Mutations in a nanobody directed at a prepilin-type protein

A tryptophan, set among strand residues and several glutamates, marked the site studied on the prepilin-type N-terminal cleavage/methylation domain-containing protein of Fundicoccus ignavus. Binding was never measured; all structures and outcomes were computed predictions.

Target: MFTKPPNSKLGFTLYETLLTLLVSALIMHSMNMAVTSYHRVEETLRTDKFLEFQLFIKILSLELNAFESLEVSKGEIHLNSFSKSQKVIHANQKIYKTPGHQPYLYDVLDWQLTWSEPLLTVTVTFNNNQKFSATILTGD

Starting nanobody: EVQLQASGGGLVQAGGSLRLSCAASRSILFINERGWYRQAPGKQRELVASIDSRGSTNYPDSVKGRFAISRDNAENTVYLQMNSLKPEDTAVYYCNTKTSKGREFWGQGTQVTVSS

A model of the two together, with the target as the first chain:
Amino acid sequence: MFTKPPNSKLGFTLYETLLTLLVSALIMHSMNMAVTSYHRVEETLRTDKFLEFQLFIKILSLELNAFESLEVSKGEIHLNSFSKSQKVIHANQKIYKTPGHQPYLYDVLDWQLTWSEPLLTVTVTFNNNQKFSATILTGD
Amino acid sequence: EVQLQASGGGLVQAGGSLRLSCAASRSILFINERGWYRQAPGKQRELVASIDSRGSTNYPDSVKGRFAISRDNAENTVYLQMNSLKPEDTAVYYCNTKTSKGREFWGQGTQVTVSS
Repeated sequence: MFTKPPNSKLGFTLYETLLTLLVSALIMHSMNMAVTSYHRVEETLRTDKFLEFQLFIKILSLELNAFESLEVSKGEIHLNSFSKSQKVIHANQKIYKTPGHQPYLYDVLDWQLTWSEPLLTVTVTFNNNQKFSATILTGD
Repeated sequence: EVQLQASGGGLVQAGGSLRLSCAASRSILFINERGWYRQAPGKQRELVASIDSRGSTNYPDSVKGRFAISRDNAENTVYLQMNSLKPEDTAVYYCNTKTSKGREFWGQGTQVTVSS
């Protein structure tokens, strides 16, 4: 029978101290792993350009509805309607519509355009070397 | 400012062939249909051939089997191949483009004359 020793506090305190240190170390390690994982995920989401690209494609698709004709020439989209002539260009790491300097997309290294009626294919390469492509349908 | 330019007309003997071309100065957005129409003096303009955005073609019985419409989207051009021509095919041939937004673009027309 393991009854209480005369000075159980010394023996119990040593065991309790070692167990507490072990449990504390495990908790701190788990918390550190969780914090490290959270920071890696946050960095990935902050630098990812996918959502910006998708928004650009949606906006461009909607903007095309204001025009009657287009021409793709030398990396530019030339847009015409009855009353106006505008173009979408890449310059200074931006994609924007001019005249009027309406920005669509930032941090752009390059873009490529392919037009085959009724399909406009847009490929964008960002500063982080992410590359996305999408096709806009301009017809039924 | 989009201009449709029709060309390829002329004088041809009955039973001959011609190929008409219709070039757009720019790509037109939201095309529903492209087509060829003809108008003889004193008559109403009539459809000769049409092609929709999916590539489906339509011809009236008067030209079915003799005329063929085709397109080259990279060149913004529509063609009408006319075979086995008859004197009654003599007319001014016009190309047009219709958009889903109700806009219509018309070419100036090209004269086709078929002699016997």

Numbering ran sequentially along each chain, not by an antibody scheme. Every mutation was in the binder, and each round was compared with the template, the best design up to that point.

Round 1 introduced R103V in CDR3, where arginine packed against target E68 and formed a salt bridge with it. With this mutation, the target was predicted to find the binder a much looser partner. No reliable pose emerged, plausibly because valine lacked the charge and reach to pair with the glutamate.

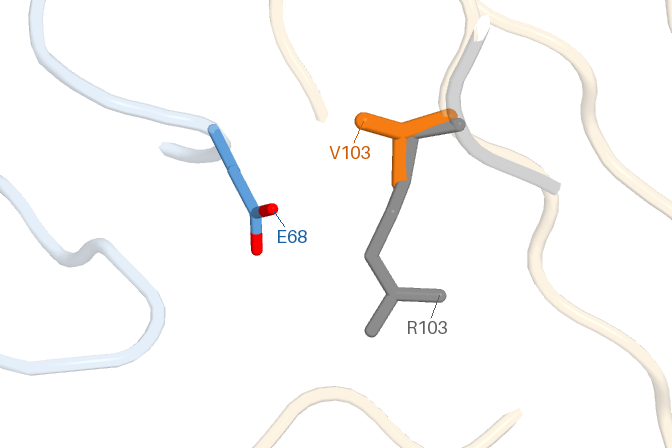
R103V laid onto the template's pose near target E68, with the old side chain gray, the new one orange and target residues blue. These views use one predicted model apiece and draw its polar contacts as dashes; the text goes by what most predictions agree on, which may be fewer bonds.

Round 2 tested L29K/N32G in CDR1. L29 rested against target F67, E68, S69, L70 and T138 and made a backbone hydrogen bond with E68, while N32 grazed target D140. Should the binder carry both, its affinity was expected to fall sharply. The complex could not be modelled confidently. Charge in a partly hydrophobic niche was a likely liability, though glycine may also have loosened the loop.

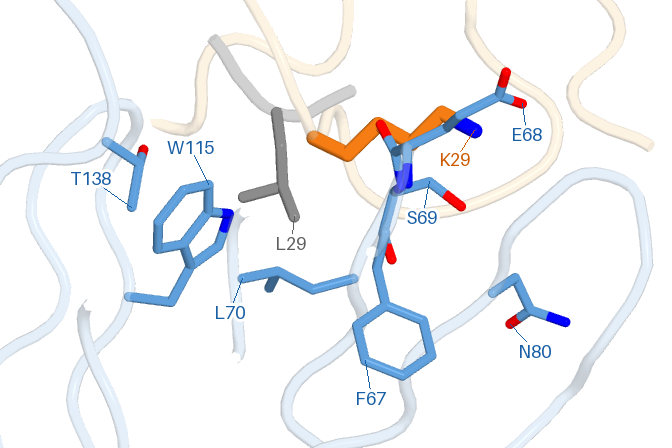
L29K laid onto the template's pose among target F67, E68, L70 and T138.

Round 3 combined F30W/S56T. F30 in CDR1 contacted target L64, N65 and T138, bonding backbone to backbone with T138; S56 in CDR2 had no lasting contact. The pair was computed to be favorable for binding and entered the template. W30 kept those contacts, reached target G139 and hydrogen-bonded to the backbones of target L64 and F67. Binder L29 gained packing on target W115, while R103 lost some on target E68. Since T56 stayed out of contact, the larger indole and its NH donor were the likelier cause, although W30 was not tested alone.

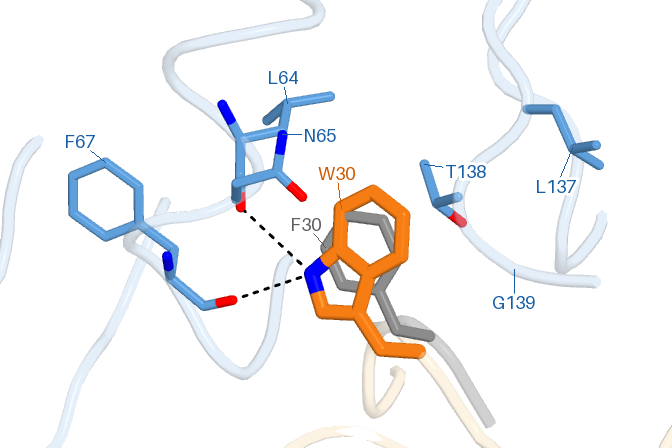
F30W beside target L64, N65, F67, T138 and G139.

Round 4 tested W30Y/S53L, replacing that tryptophan and a CDR2 serine that brushed target D140. The prediction flagged a possible large affinity loss. Y30 hydrogen-bonded to target N65 but gave up L64 and F67, and L53 lay against target P118 and G139. Binder R26, L29 and K101 also shed contacts. Tyrosine may have fitted less well than the indole, or leucine may have shifted the pose.

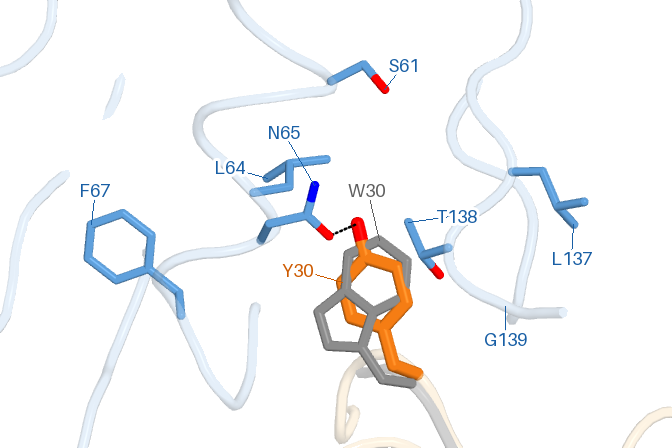
W30Y beside target L64, N65, F67 and T138.

Round 5 examined L29Y/W30E, changing the neighbors that together spanned target L64, F67 to L70, W115 and T138. Binding was evaluated in the model, and the pair hurt it badly. No dependable pose remained. Tyrosine may have crowded the leucine's niche, while glutamate put negative charge near backbone carbonyls.

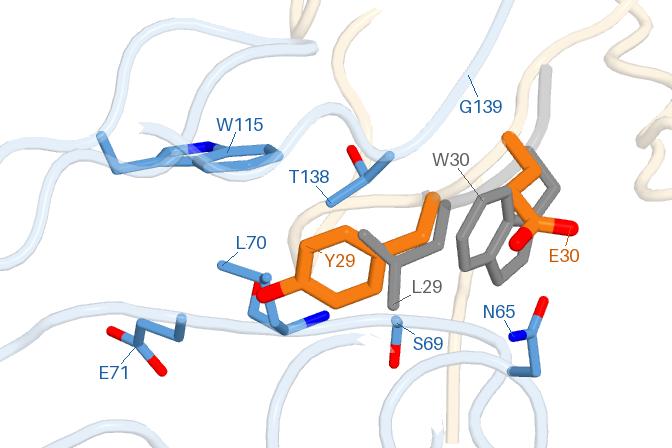
L29Y/W30E laid onto the template's pose near target N65, L70, W115 and T138.

Round 6 introduced R26H/S53M. R26 in CDR1 packed against target S69 and N80, hydrogen-bonded to N80 and formed a salt bridge with E71; S53 skimmed target D140. The target was expected to find this variant a looser partner. H26 merely rested on E71, and M53 made no steady contact. The shorter, mostly neutral histidine probably could not replace arginine's polar bonds, though methionine may have contributed.

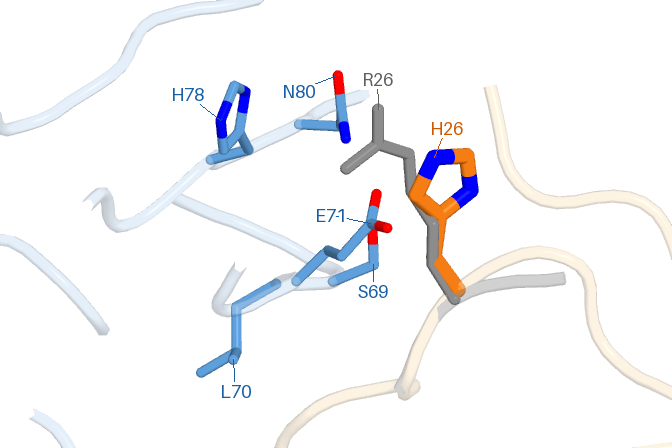
R26H beside target S69, E71 and N80.

Round 7 tested R26H/L29W, again removing the arginine that bridged to target E71, along with the leucine beside target L70 and W115. With both aboard, predicted affinity dropped steeply. The binder could not be placed confidently. The result was worse than in round 6, suggesting that tryptophan was too bulky for position 29.

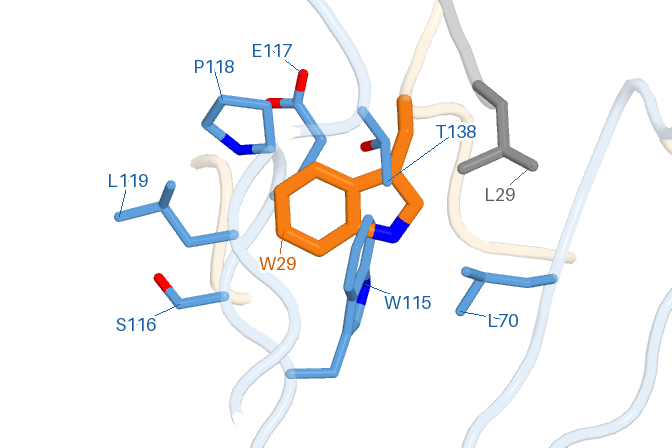
L29W laid onto the template's pose near target L70, W115 and T138.

Round 8 combined I31V/R34K in CDR1. I31 lightly touched target E117, with which R34 formed a salt bridge. The pair was predicted to be favorable for binding and was carried forward. K34 preserved the bridge, and V31 grazed target E117 and T138. Binder N73, in the framework, lost a hydrogen bond to E117, and K101 in CDR3 lost one to target N65. These contacts did not explain the gain.

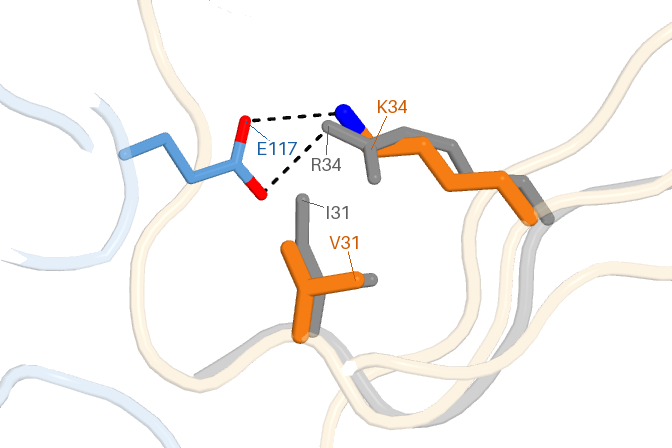
I31V/R34K beside target E117.

Round 9 tested I28Q in CDR1, where isoleucine only brushed target E68, S69 and E117. The model flagged a possible affinity loss. Q28 added a faint contact with target W115, and binder K101 regained its bond to target N65. Neither accounted for the decline; the branched isoleucine may have helped shape the loop.

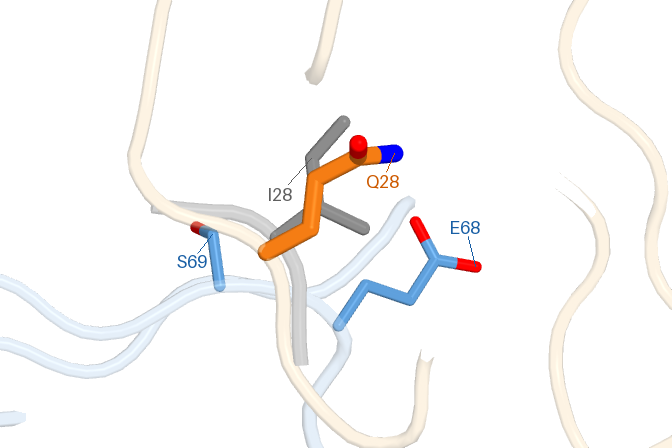
I28Q near target E68 and S69.

Round 10 examined I28M/S53T, replacing the same isoleucine and the serine at the edge of target D140. When binding was computed, the pair hurt it. M28 remained peripheral, although T53 gained a hydrogen bond to the D140 backbone. The contacts offered no explanation, but methionine, like glutamine, lacked branching next to the backbone.

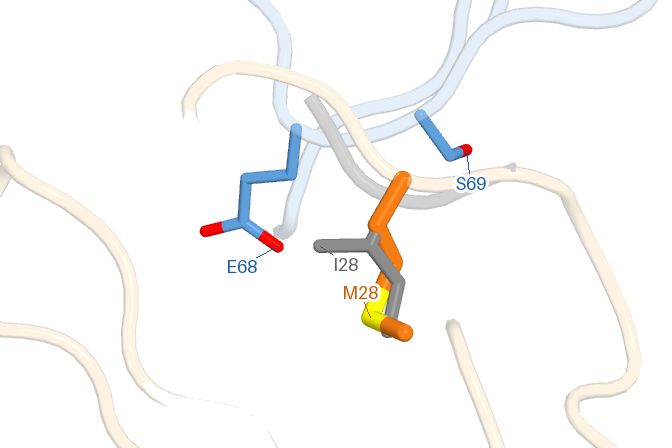
I28M near target E68 and S69.

Round 11 introduced S27G in CDR1. Serine made a backbone hydrogen bond with target L70, and both packed against and hydrogen-bonded to target W115. The target was predicted to find this binder a tighter partner, and it became the template. G27 kept only the L70 bond. However, binder N76 in the framework now hydrogen-bonded to W115, N73 bonded backbone to backbone with target E117, and F105 regained packing on target E68. Removing the side chain probably let the binder settle closer.

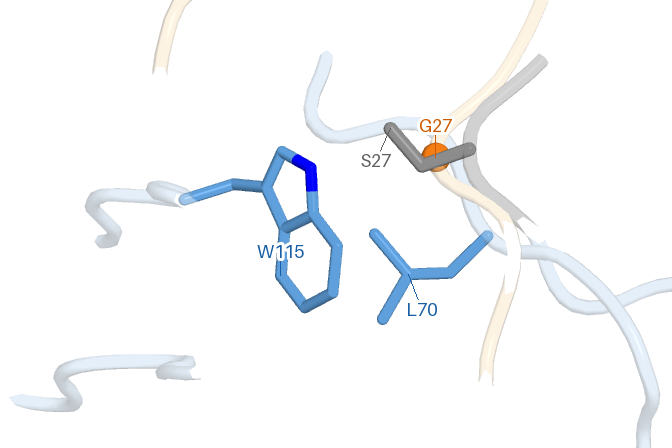
S27G beside target L70 and W115.

Round 12 tested R26Y/L29P. R26 by then engaged target S69, E71, N80 and the H78 backbone, while L29 retained its niche and its backbone bond to target E68. Should the binder carry this pair, its affinity was expected to fall greatly. No credible pose was found. Tyrosine could not form the salt bridge and proline had no backbone NH to donate, so either could have been responsible.

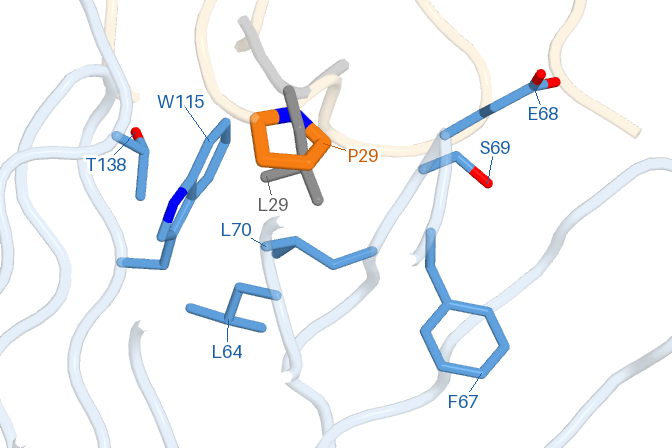
L29P among target F67, E68, L70 and W115.

Round 13 examined I28V, at the isoleucine skirting target E68, S69, W115 and E117. It was computed to be roughly neutral for binding and was not adopted. V28 made the same light contacts, while binder R26 lost packing on target E71. The tolerance of valine fitted a preference for β-branched side chains here.

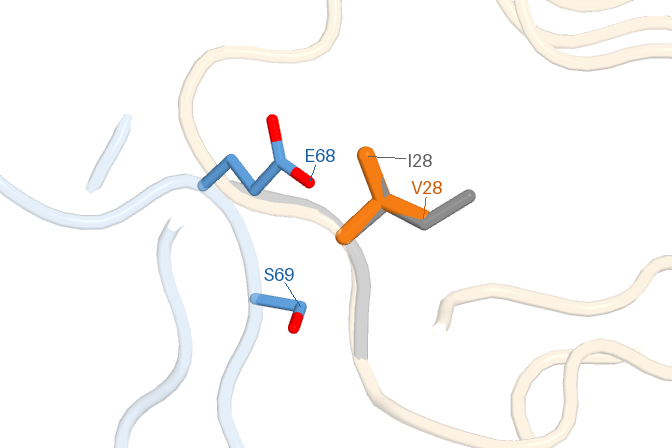
I28V near target E68 and S69.

Round 14 combined I28Y/L29D, changing that peripheral isoleucine and the leucine lodged against target F67, L70 and W115. The prediction flagged a possible severe affinity loss. The pose became unreliable. Aspartate probably fared poorly in a hydrophobic spot near target E68, though tyrosine's share was unknown.

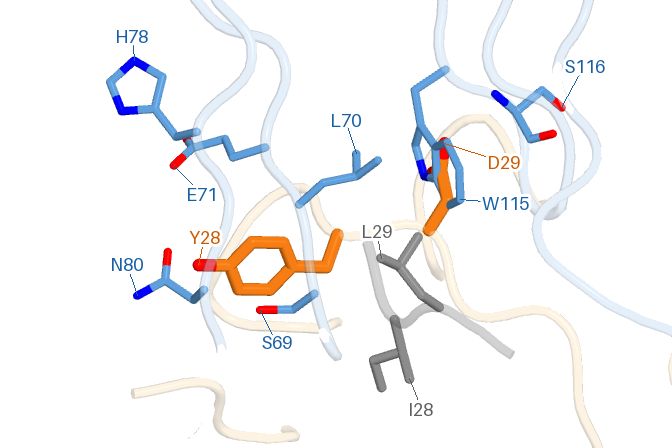
I28Y/L29D laid onto the template's pose near target S69, L70 and W115.

Round 15 tested G27R/F105L. G27 bonded to the target L70 backbone, and F105 in CDR3 leaned on target E68. Evaluated computationally, the pair hurt binding substantially. R27 kept the backbone bond and packed against target L70 and W115, but L105 lost touch with the target, and binder R26 lost its packing on target E71 and its bond to H78. Arginine's bulk may have displaced the loop, with the missing phenyl ring a possible further cost.

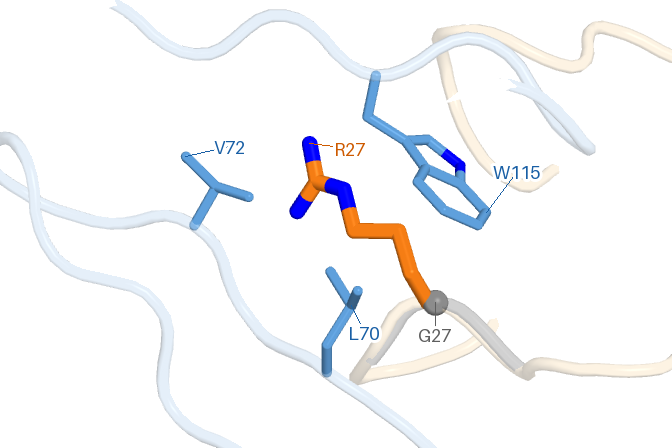
G27R beside target L70, V72 and W115.

Round 16 introduced W30T, replacing the tryptophan that covered target L64, N65, T138 and G139 and bonded to the F67 backbone. The target was predicted to find this binder a far looser partner. No trustworthy pose resulted, most likely because threonine was too small to fill the space or reach F67.

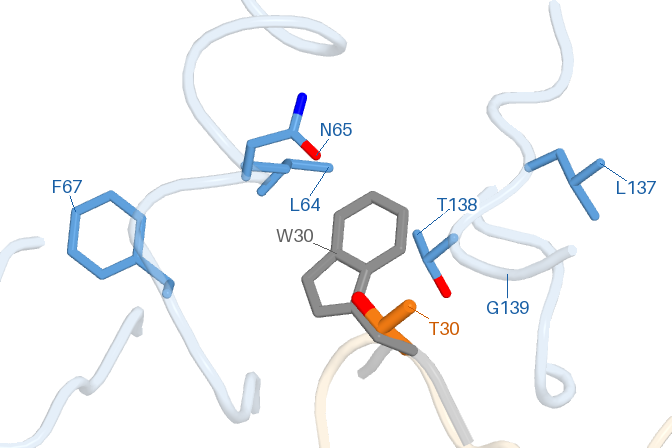
W30T laid onto the template's pose near target L64, N65, F67 and T138.

The best design was the round 11 template, carrying S27G/F30W/I31V/R34K/S56T. It had a confidently modelled interface and was predicted to bind far better than the starting nanobody.

Final nanobody: EVQLQASGGGLVQAGGSLRLSCAASRGILWVNEKGWYRQAPGKQRELVASIDSRGTTNYPDSVKGRFAISRDNAENTVYLQMNSLKPEDTAVYYCNTKTSKGREFWGQGTQVTVSS

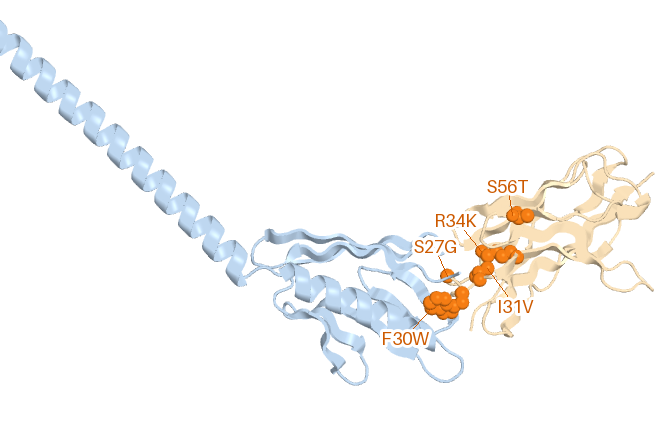
The final complex, with the target pale blue, the binder pale orange and side chains that differ from the start as orange spheres.

Overall, the predictions favored a binder whose CDR1 made backbone hydrogen bonds to target E68, L70 and T138. They favored tryptophan at binder position 30, against target L64 to F67, and leucine at 29, although every replacement of that leucine came with a second mutation. Glycine was preferred at 27, next to target W115, and isoleucine or valine at 28. Positive side chains at 26, 34 and 103 met target E71, E117 and E68, respectively, with support from binder N73, N76 and F105. The predictions argued against removing those charges, placing charge, aromatic bulk or proline at 29, shrinking residue 30, or putting a large side chain at 27.